Substitutions in a nanobody designed against a CENP-V/GFA domain-containing protein

The target was a CENP-V/GFA domain-containing protein from Gammaproteobacteria, or possibly one domain of it. The site spanned strands, loops and helical residues, with charged side chains beside a hydrophobic patch.

Target sequence: MHKGSCLCGRVRYEYSGGIDEVSMCHCKQCQKAQGSAFVAVAPILSEGFHITEGACYLKEYRASPNKSRVFCAECGSPLCSARDDRPEVKRLRLGTLGYPRAAK

Starting nanobody (VHH) sequence: EVQLVESGGGLVQPGGSLRLSCAASGFTISDYDMAWFRQAPGKEREFVAESDVYGGRVYGASVVGRFTMSRDDSKNTVYLQMNSLRAEDTAVYYCAAFYDDDDYPGETYWGQGTLVTVSS

Predicted complex (target, then binder):
Amino acid sequence: MHKGSCLCGRVRYEYSGGIDEVSMCHCKQCQKAQGSAFVAVAPILSEGFHITEGACYLKEYRASPNKSRVFCAECGSPLCSARDDRPEVKRLRLGTLGYPRAAK
Amino acid sequence: EVQLVESGGGLVQPGGSLRLSCAASGFTISDYDMAWFRQAPGKEREFVAESDVYGGRVYGASVVGRFTMSRDDSKNTVYLQMNSLRAEDTAVYYCAAFYDDDDYPGETYWGQGTLVTVSS
């Protein structure tokens, strides 16, 4: 079981599948969406991915007719992307793995 | 002119192995997420495996550990190695290609399918 969140910790998720192979995406949309030269991503099964907290903070950007990018509306953290014509797979932003450190 | 052609299906005993191939023509698979789906009679399609353009791979929960997907960009072909086959793996297997670059209005391509029957 993998667990993750957005930067502010309002949105939290769990993923019950494996994350064995990591990719570095250099596509223009990923660079713009993340403000980075590349993004570490992995394909995951949608059926194993569940938002456990803060679903009300999620916002979707429609990047193209078939593609959505989901992020936290409070802090801007990108979480995943998906295609409408293959909803069985999402692309997880691996920088969201783990929870943020407790504010103490 | 764009085609995905699956081959390698057939009749196999439980516990056996098969290797499916999907040859693409009319486009280069290097720009596409390549995937295998299957559909048994009377059931909805089931995701089997994907090999994305970045080298990531993901497998459906019912086949993980038994099936291995690979791609050979020099032959414009993807493969599905199916081991430890079970009766519930009986289905028509489809190859699909999904364009992932939003700078080009991508098209999705599907093959015609190849039948795999697992029966004693």

The site included target Glu21 to Gln29, the hydrophobic Pro43, Ile44, Leu45 and Val89, and the charged Arg83, Asp85, Arg86, Glu88 and Arg91. Residues were numbered sequentially along each chain, not by an antibody scheme. All structures and binding effects were model predictions and may differ from what experiments would show. Each mutant was made from the running best, initially the starting nanobody.

1. Asp102Ser appeared to have no effect on predicted binding. In CDR3, the aspartate had rested against target Gln29, whereas the serine lay against target Cys27. The negative charge seemed dispensable here, and the starting design was retained.

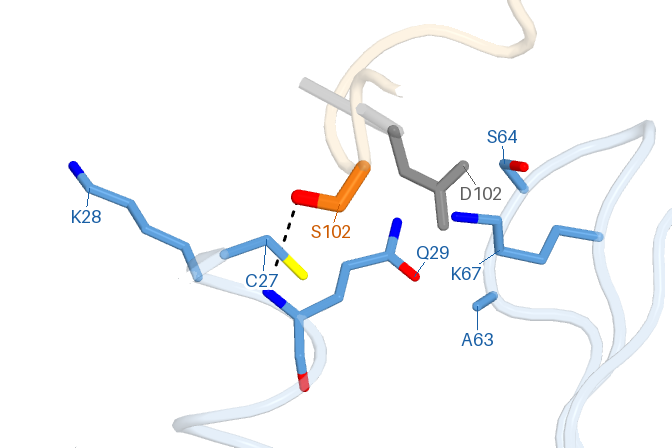
Asp102Ser, with the old side chain in gray, the new one in orange and target residues, including Cys27, Lys28 and Gln29, in blue. In every panel, a dashed line is a polar contact in that particular model; some don't hold up in repeat predictions, and the text doesn't count them.

2. Val53Ala was predicted to leave the nanobody binding more tightly, and this mutant became the running best. Neither side chain at this CDR2 position made steady contact with the target. Elsewhere, binder Tyr54 lost its packing against target Arg91, and binder Asp100 its salt bridge to target Lys67. These changes did not explain the gain.

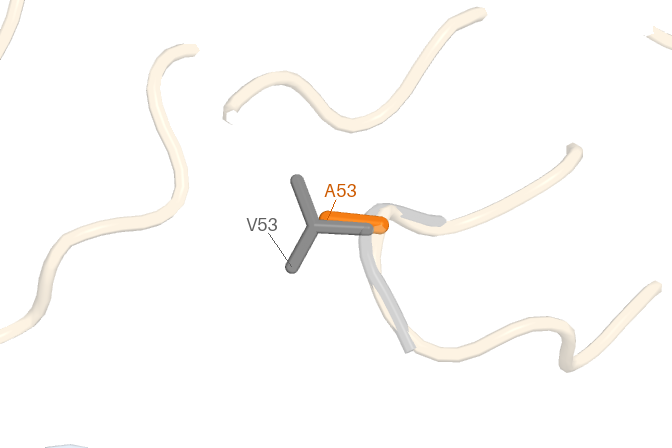
Val53Ala, with no target residue near enough to be drawn.

3. Asp52Pro + Tyr54Asn left the modelled binder sticking about as before and was not carried forward. In CDR2, Pro52 kept the aspartate's contact with target Pro43 and added Arg91. Asn54 still touched target Ser23, but lacked the tyrosine's backbone hydrogen bond to it and the packing against target Cys25. The backbone hydrogen bond of binder Gly56 moved from target Ser23 to Glu21, binder Arg57 lost its salt bridge to that glutamate, and binder Pro105 left target Pro65. The new contacts may have offset the losses.

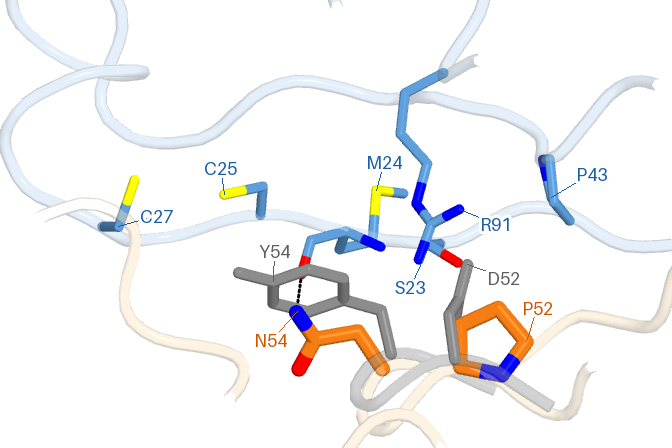
Asp52Pro + Tyr54Asn, with target Ser23, Cys25, Pro43 and Arg91 among the residues shown.

4. Tyr99Pro + Tyr104Thr, on evaluation, gave stronger predicted binding and became the running best. In CDR3, Pro99 preserved the backbone hydrogen bond to target Arg83, while position 104 had no steady contact before or after. Binder Phe37 gained packing against target Arg86. Binder Phe98 and Pro105 lost packing against target Arg83 and Pro65, respectively, and binder Asp102 lost a backbone hydrogen bond to target Gln29. Proline might have stiffened the loop, but neither substitution could be credited alone.

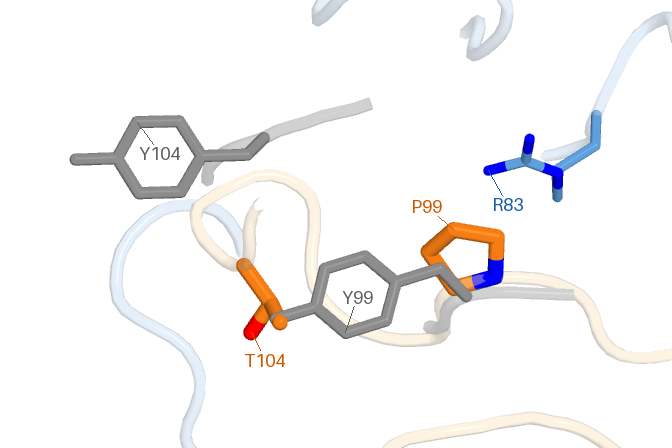
Tyr99Pro + Tyr104Thr, shown with target Arg83.

5. Arg57Lys appeared to improve predicted binding and was carried forward. The CDR2 arginine had packed against target Glu21 and formed a salt bridge with it. Lysine kept the packing, but a hydrogen bond between the two backbones replaced the salt bridge, and binder Phe37 lost its contact with target Arg86. The smaller cationic side chain may have let the main chains pair more closely.

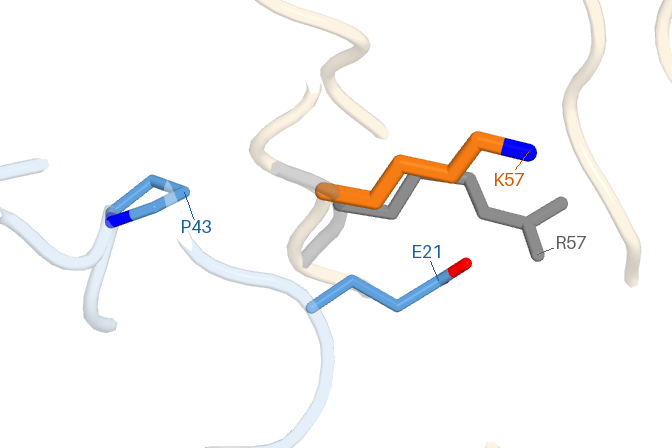
Arg57Lys, shown with target Glu21 and Pro43.

6. Val58Thr + Asp100Glu was expected to leave the nanobody binding far less tightly and was discarded. Val58, in CDR2, had nestled among target Pro43, Ile44, Leu45 and Val89. The mutant took a different pose, in which Thr58 had no steady contact. In CDR3, Asp100 had only grazed target Lys67, and Glu100 grazed target Cys27, Gln29 and Ser64. A hydroxyl group plausibly suited the hydrophobic patch poorly, although the substitutions were not separated.

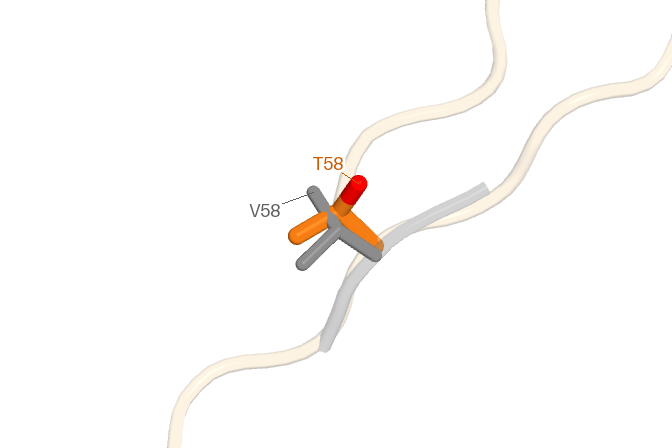
Val58Thr, with the old binder superposed on the new pose and no target residue near enough to be drawn.

7. Glu50Gln made the modelled binder stick far less tightly and was not kept. The CDR2 glutamate had lain against target Arg86 and formed a salt bridge with it, whereas the mutant could not be placed reliably. Because glutamine is similar in size but neutral, the negative charge was probably what mattered.

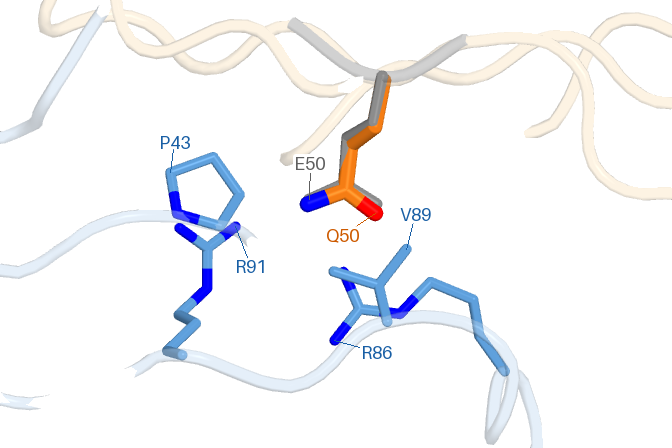
Glu50Gln superposed on the earlier pose, with target Pro43, Arg86, Val89 and Arg91.

8. Lys57Phe, when evaluated, gave far weaker predicted binding than the running best and was dropped. Lysine had supplied packing and a backbone hydrogen bond to target Glu21, but no dependable pose emerged with phenylalanine. A rigid, uncharged ring may have been a poor neighbour for that acidic residue.

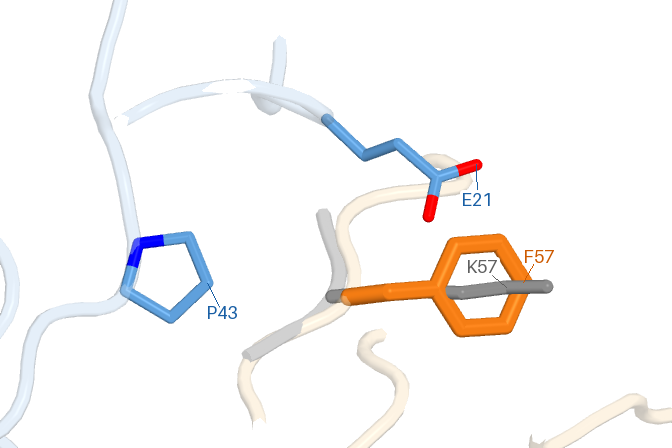
Lys57Phe superposed on the earlier pose, with target Glu21 and Pro43.

9. Asp33Asn + Gly56Arg appeared to impair predicted binding severely and was rejected. Asp33, in CDR1, had lightly touched target Arg86 and Arg91, and Gly56, in CDR2, had made a backbone hydrogen bond to target Ser23. The mutant's placement was uncertain. Crowding at position 56, loss of negative charge near the target arginines, or both could have been responsible.

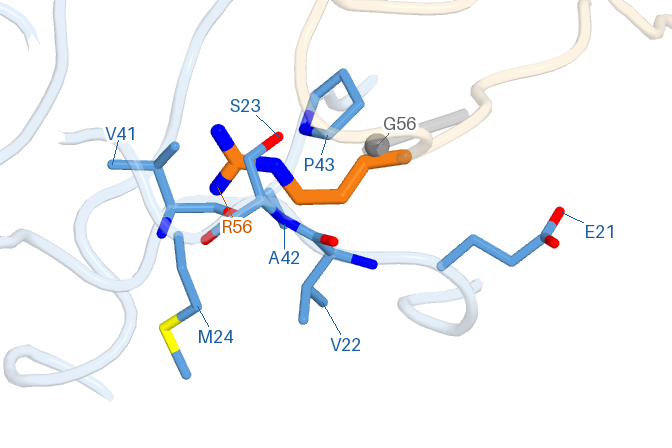
Gly56Arg superposed on the earlier pose, with target residues including Glu21, Ser23 and Pro43.

10. Phe98Leu was predicted to leave the nanobody binding much less tightly and was not retained. The CDR3 phenylalanine had spanned target Arg83, Asp85 and Arg86, of which leucine reached only Arg86. In the binder framework, Phe37 lost its packing against target Glu88, and Arg45 its hydrogen bond to the backbone of target Asp85. The broad, flat ring probably helped seat this target loop against the framework.

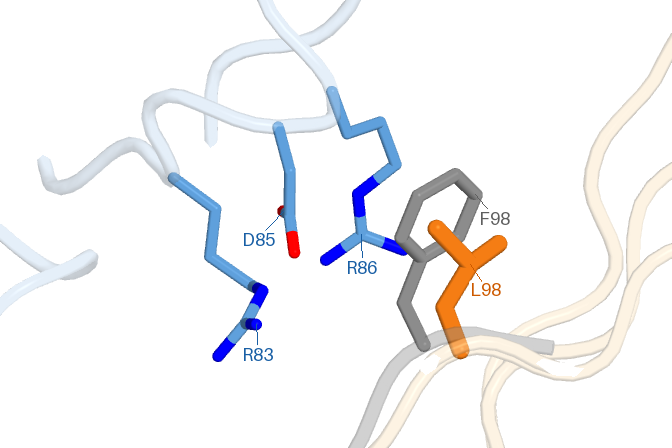
Phe98Leu, shown with target Arg83, Asp85 and Arg86.

11. Pro99Tyr + Asp101Tyr left the modelled binder sticking much as before, and the running best stood. The restored Tyr99 kept the backbone hydrogen bond to target Arg83. Binder Asp101 had brushed target Cys27 and Lys67, whereas Tyr101 brushed target Cys27 and Lys28. Binder Asp102 regained its backbone hydrogen bond to target Gln29. Proline thus seemed unnecessary at position 99, at least alongside Tyr101.

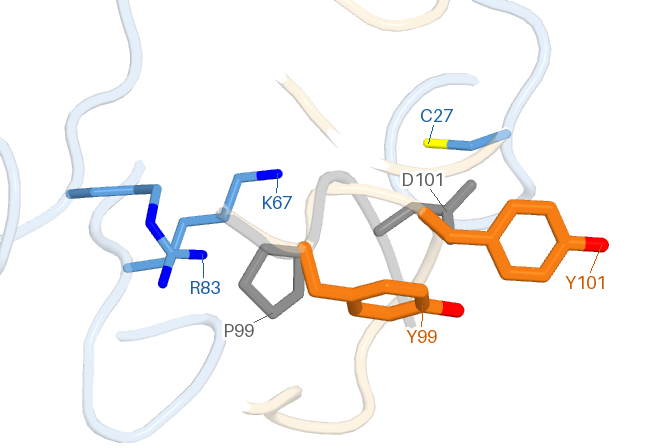
Pro99Tyr + Asp101Tyr, shown with target Cys27, Lys67 and Arg83.

12. Lys57Tyr was evaluated as giving far weaker computed binding than the running best and was set aside. Whereas lysine had paired with target Glu21, the tyrosine mutant had no reliable pose. The parallel with phenylalanine suggested that adding a hydroxyl could not make up for aromatic bulk or lost positive charge.

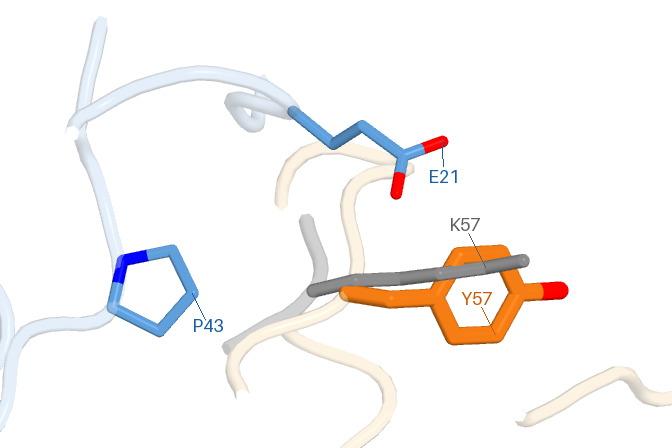
Lys57Tyr superposed on the earlier pose, with target Glu21 and Pro43.

13. Asp102Thr appeared to make no real difference to predicted binding and was not adopted. The aspartate had packed against and hydrogen-bonded to target Gln29, while threonine rested on target Cys27, as serine had. The Gln29 interaction therefore seemed replaceable.

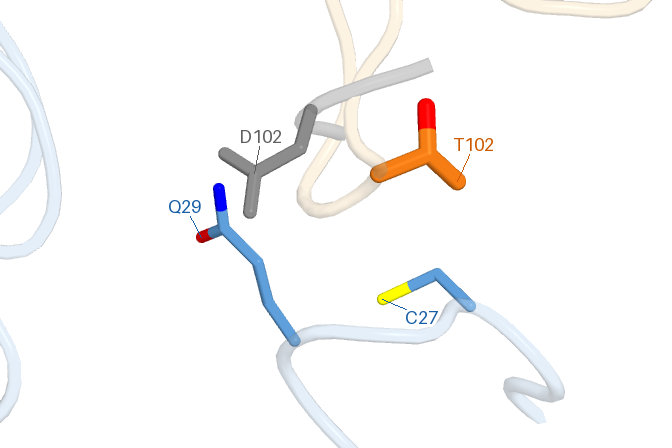
Asp102Thr, shown with target Cys27 and Gln29.

14. Tyr54His + Asp102Ser was expected to leave the nanobody binding about as tightly, so the running best was unchanged. Binder Tyr54 had lain along target Ser23, Met24, Cys25 and His26, of which the smaller histidine retained Ser23 and Cys25. Ser102 lost the aspartate's hydrogen bond and only skimmed target Cys27 and Gln29, while binder Asp103 gained packing against target Lys28. The tyrosine's full reach was apparently not required in this combination.

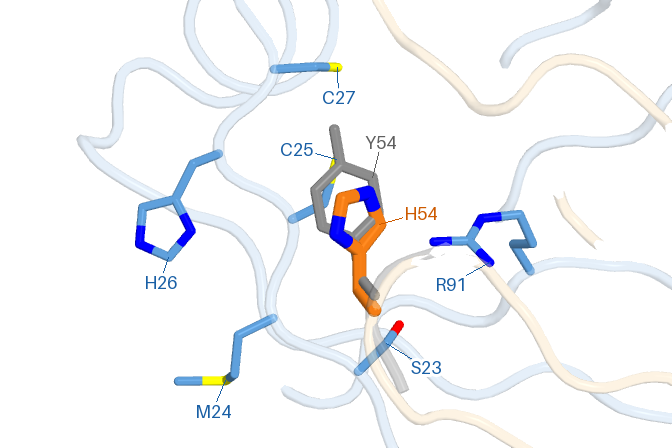
Tyr54His, shown with target Ser23 to Cys27 and Arg91.

15. Gly55Asp made the modelled binder stick much less tightly and was discarded. The CDR2 glycine had made only glancing contact with target Glu21, Val22 and Ser23, and aspartate likewise grazed Glu21 and Ser23. However, binder Lys57 lost its backbone hydrogen bond with target Glu21. Repulsion from that glutamate, or loss of a backbone shape that glycine allows, may have disturbed the loop.

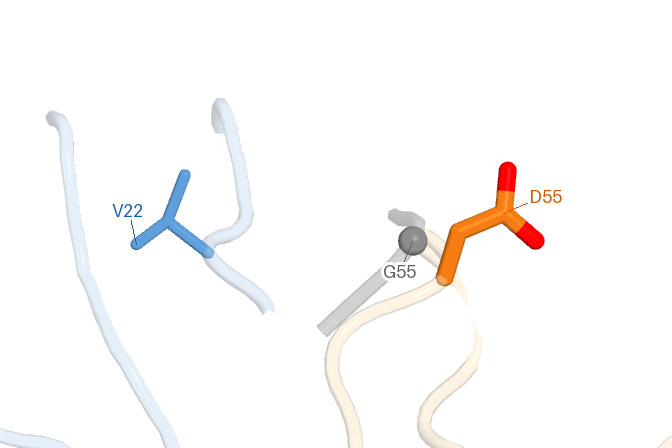
Gly55Asp, shown with target Val22.

16. Val58Trp, on evaluation, gave far weaker predicted binding than the running best and was not kept. Valine had fitted against target Pro43, Ile44, Leu45 and Val89, but the tryptophan mutant could not be positioned with confidence. The indole was probably too large for this patch, despite being hydrophobic.

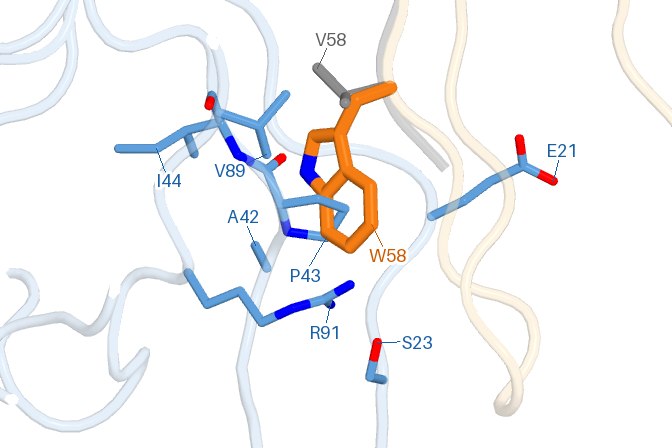
Val58Trp superposed on the earlier pose, with target residues including Pro43, Ile44 and Val89.

The overall best was mutant 5, which carried Val53Ala + Arg57Lys + Tyr99Pro + Tyr104Thr. It was predicted to bind far better than the starting nanobody, through a confidently modelled interface.

Final sequence: EVQLVESGGGLVQPGGSLRLSCAASGFTISDYDMAWFRQAPGKEREFVAESDAYGGKVYGASVVGRFTMSRDDSKNTVYLQMNSLRAEDTAVYYCAAFPDDDDTPGETYWGQGTLVTVSS

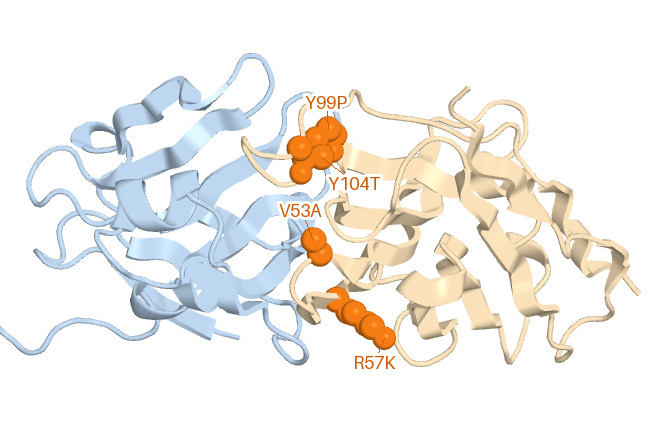
The whole final complex, with the target in pale blue, the binder in pale orange and side chains differing from the start as orange spheres.

Overall, the predictions favored a binder with an acidic side chain at position 50 facing target Arg86, a compact hydrophobic one at 58 against target Pro43, Ile44, Leu45 and Val89, and an aromatic ring at 98 across target Arg83, Asp85 and Arg86. Beside target Glu21, they favored binder Gly55 and Lys57. Binder Ala53 and the Pro99 + Thr104 pair were also preferred, for reasons the contacts did not reveal. Binder Phe37, Arg45, Phe47 and Thr108 contacted the target but were never varied, while position 102 accepted small polar residues, and 52, 54 and 101 tolerated the paired changes tried. The predictions argued against neutralizing binder Glu50, shrinking Phe98 to leucine, or placing aspartate at 55, an aromatic ring at 57 or tryptophan at 58, and against the combinations Val58Thr + Asp100Glu and Asp33Asn + Gly56Arg.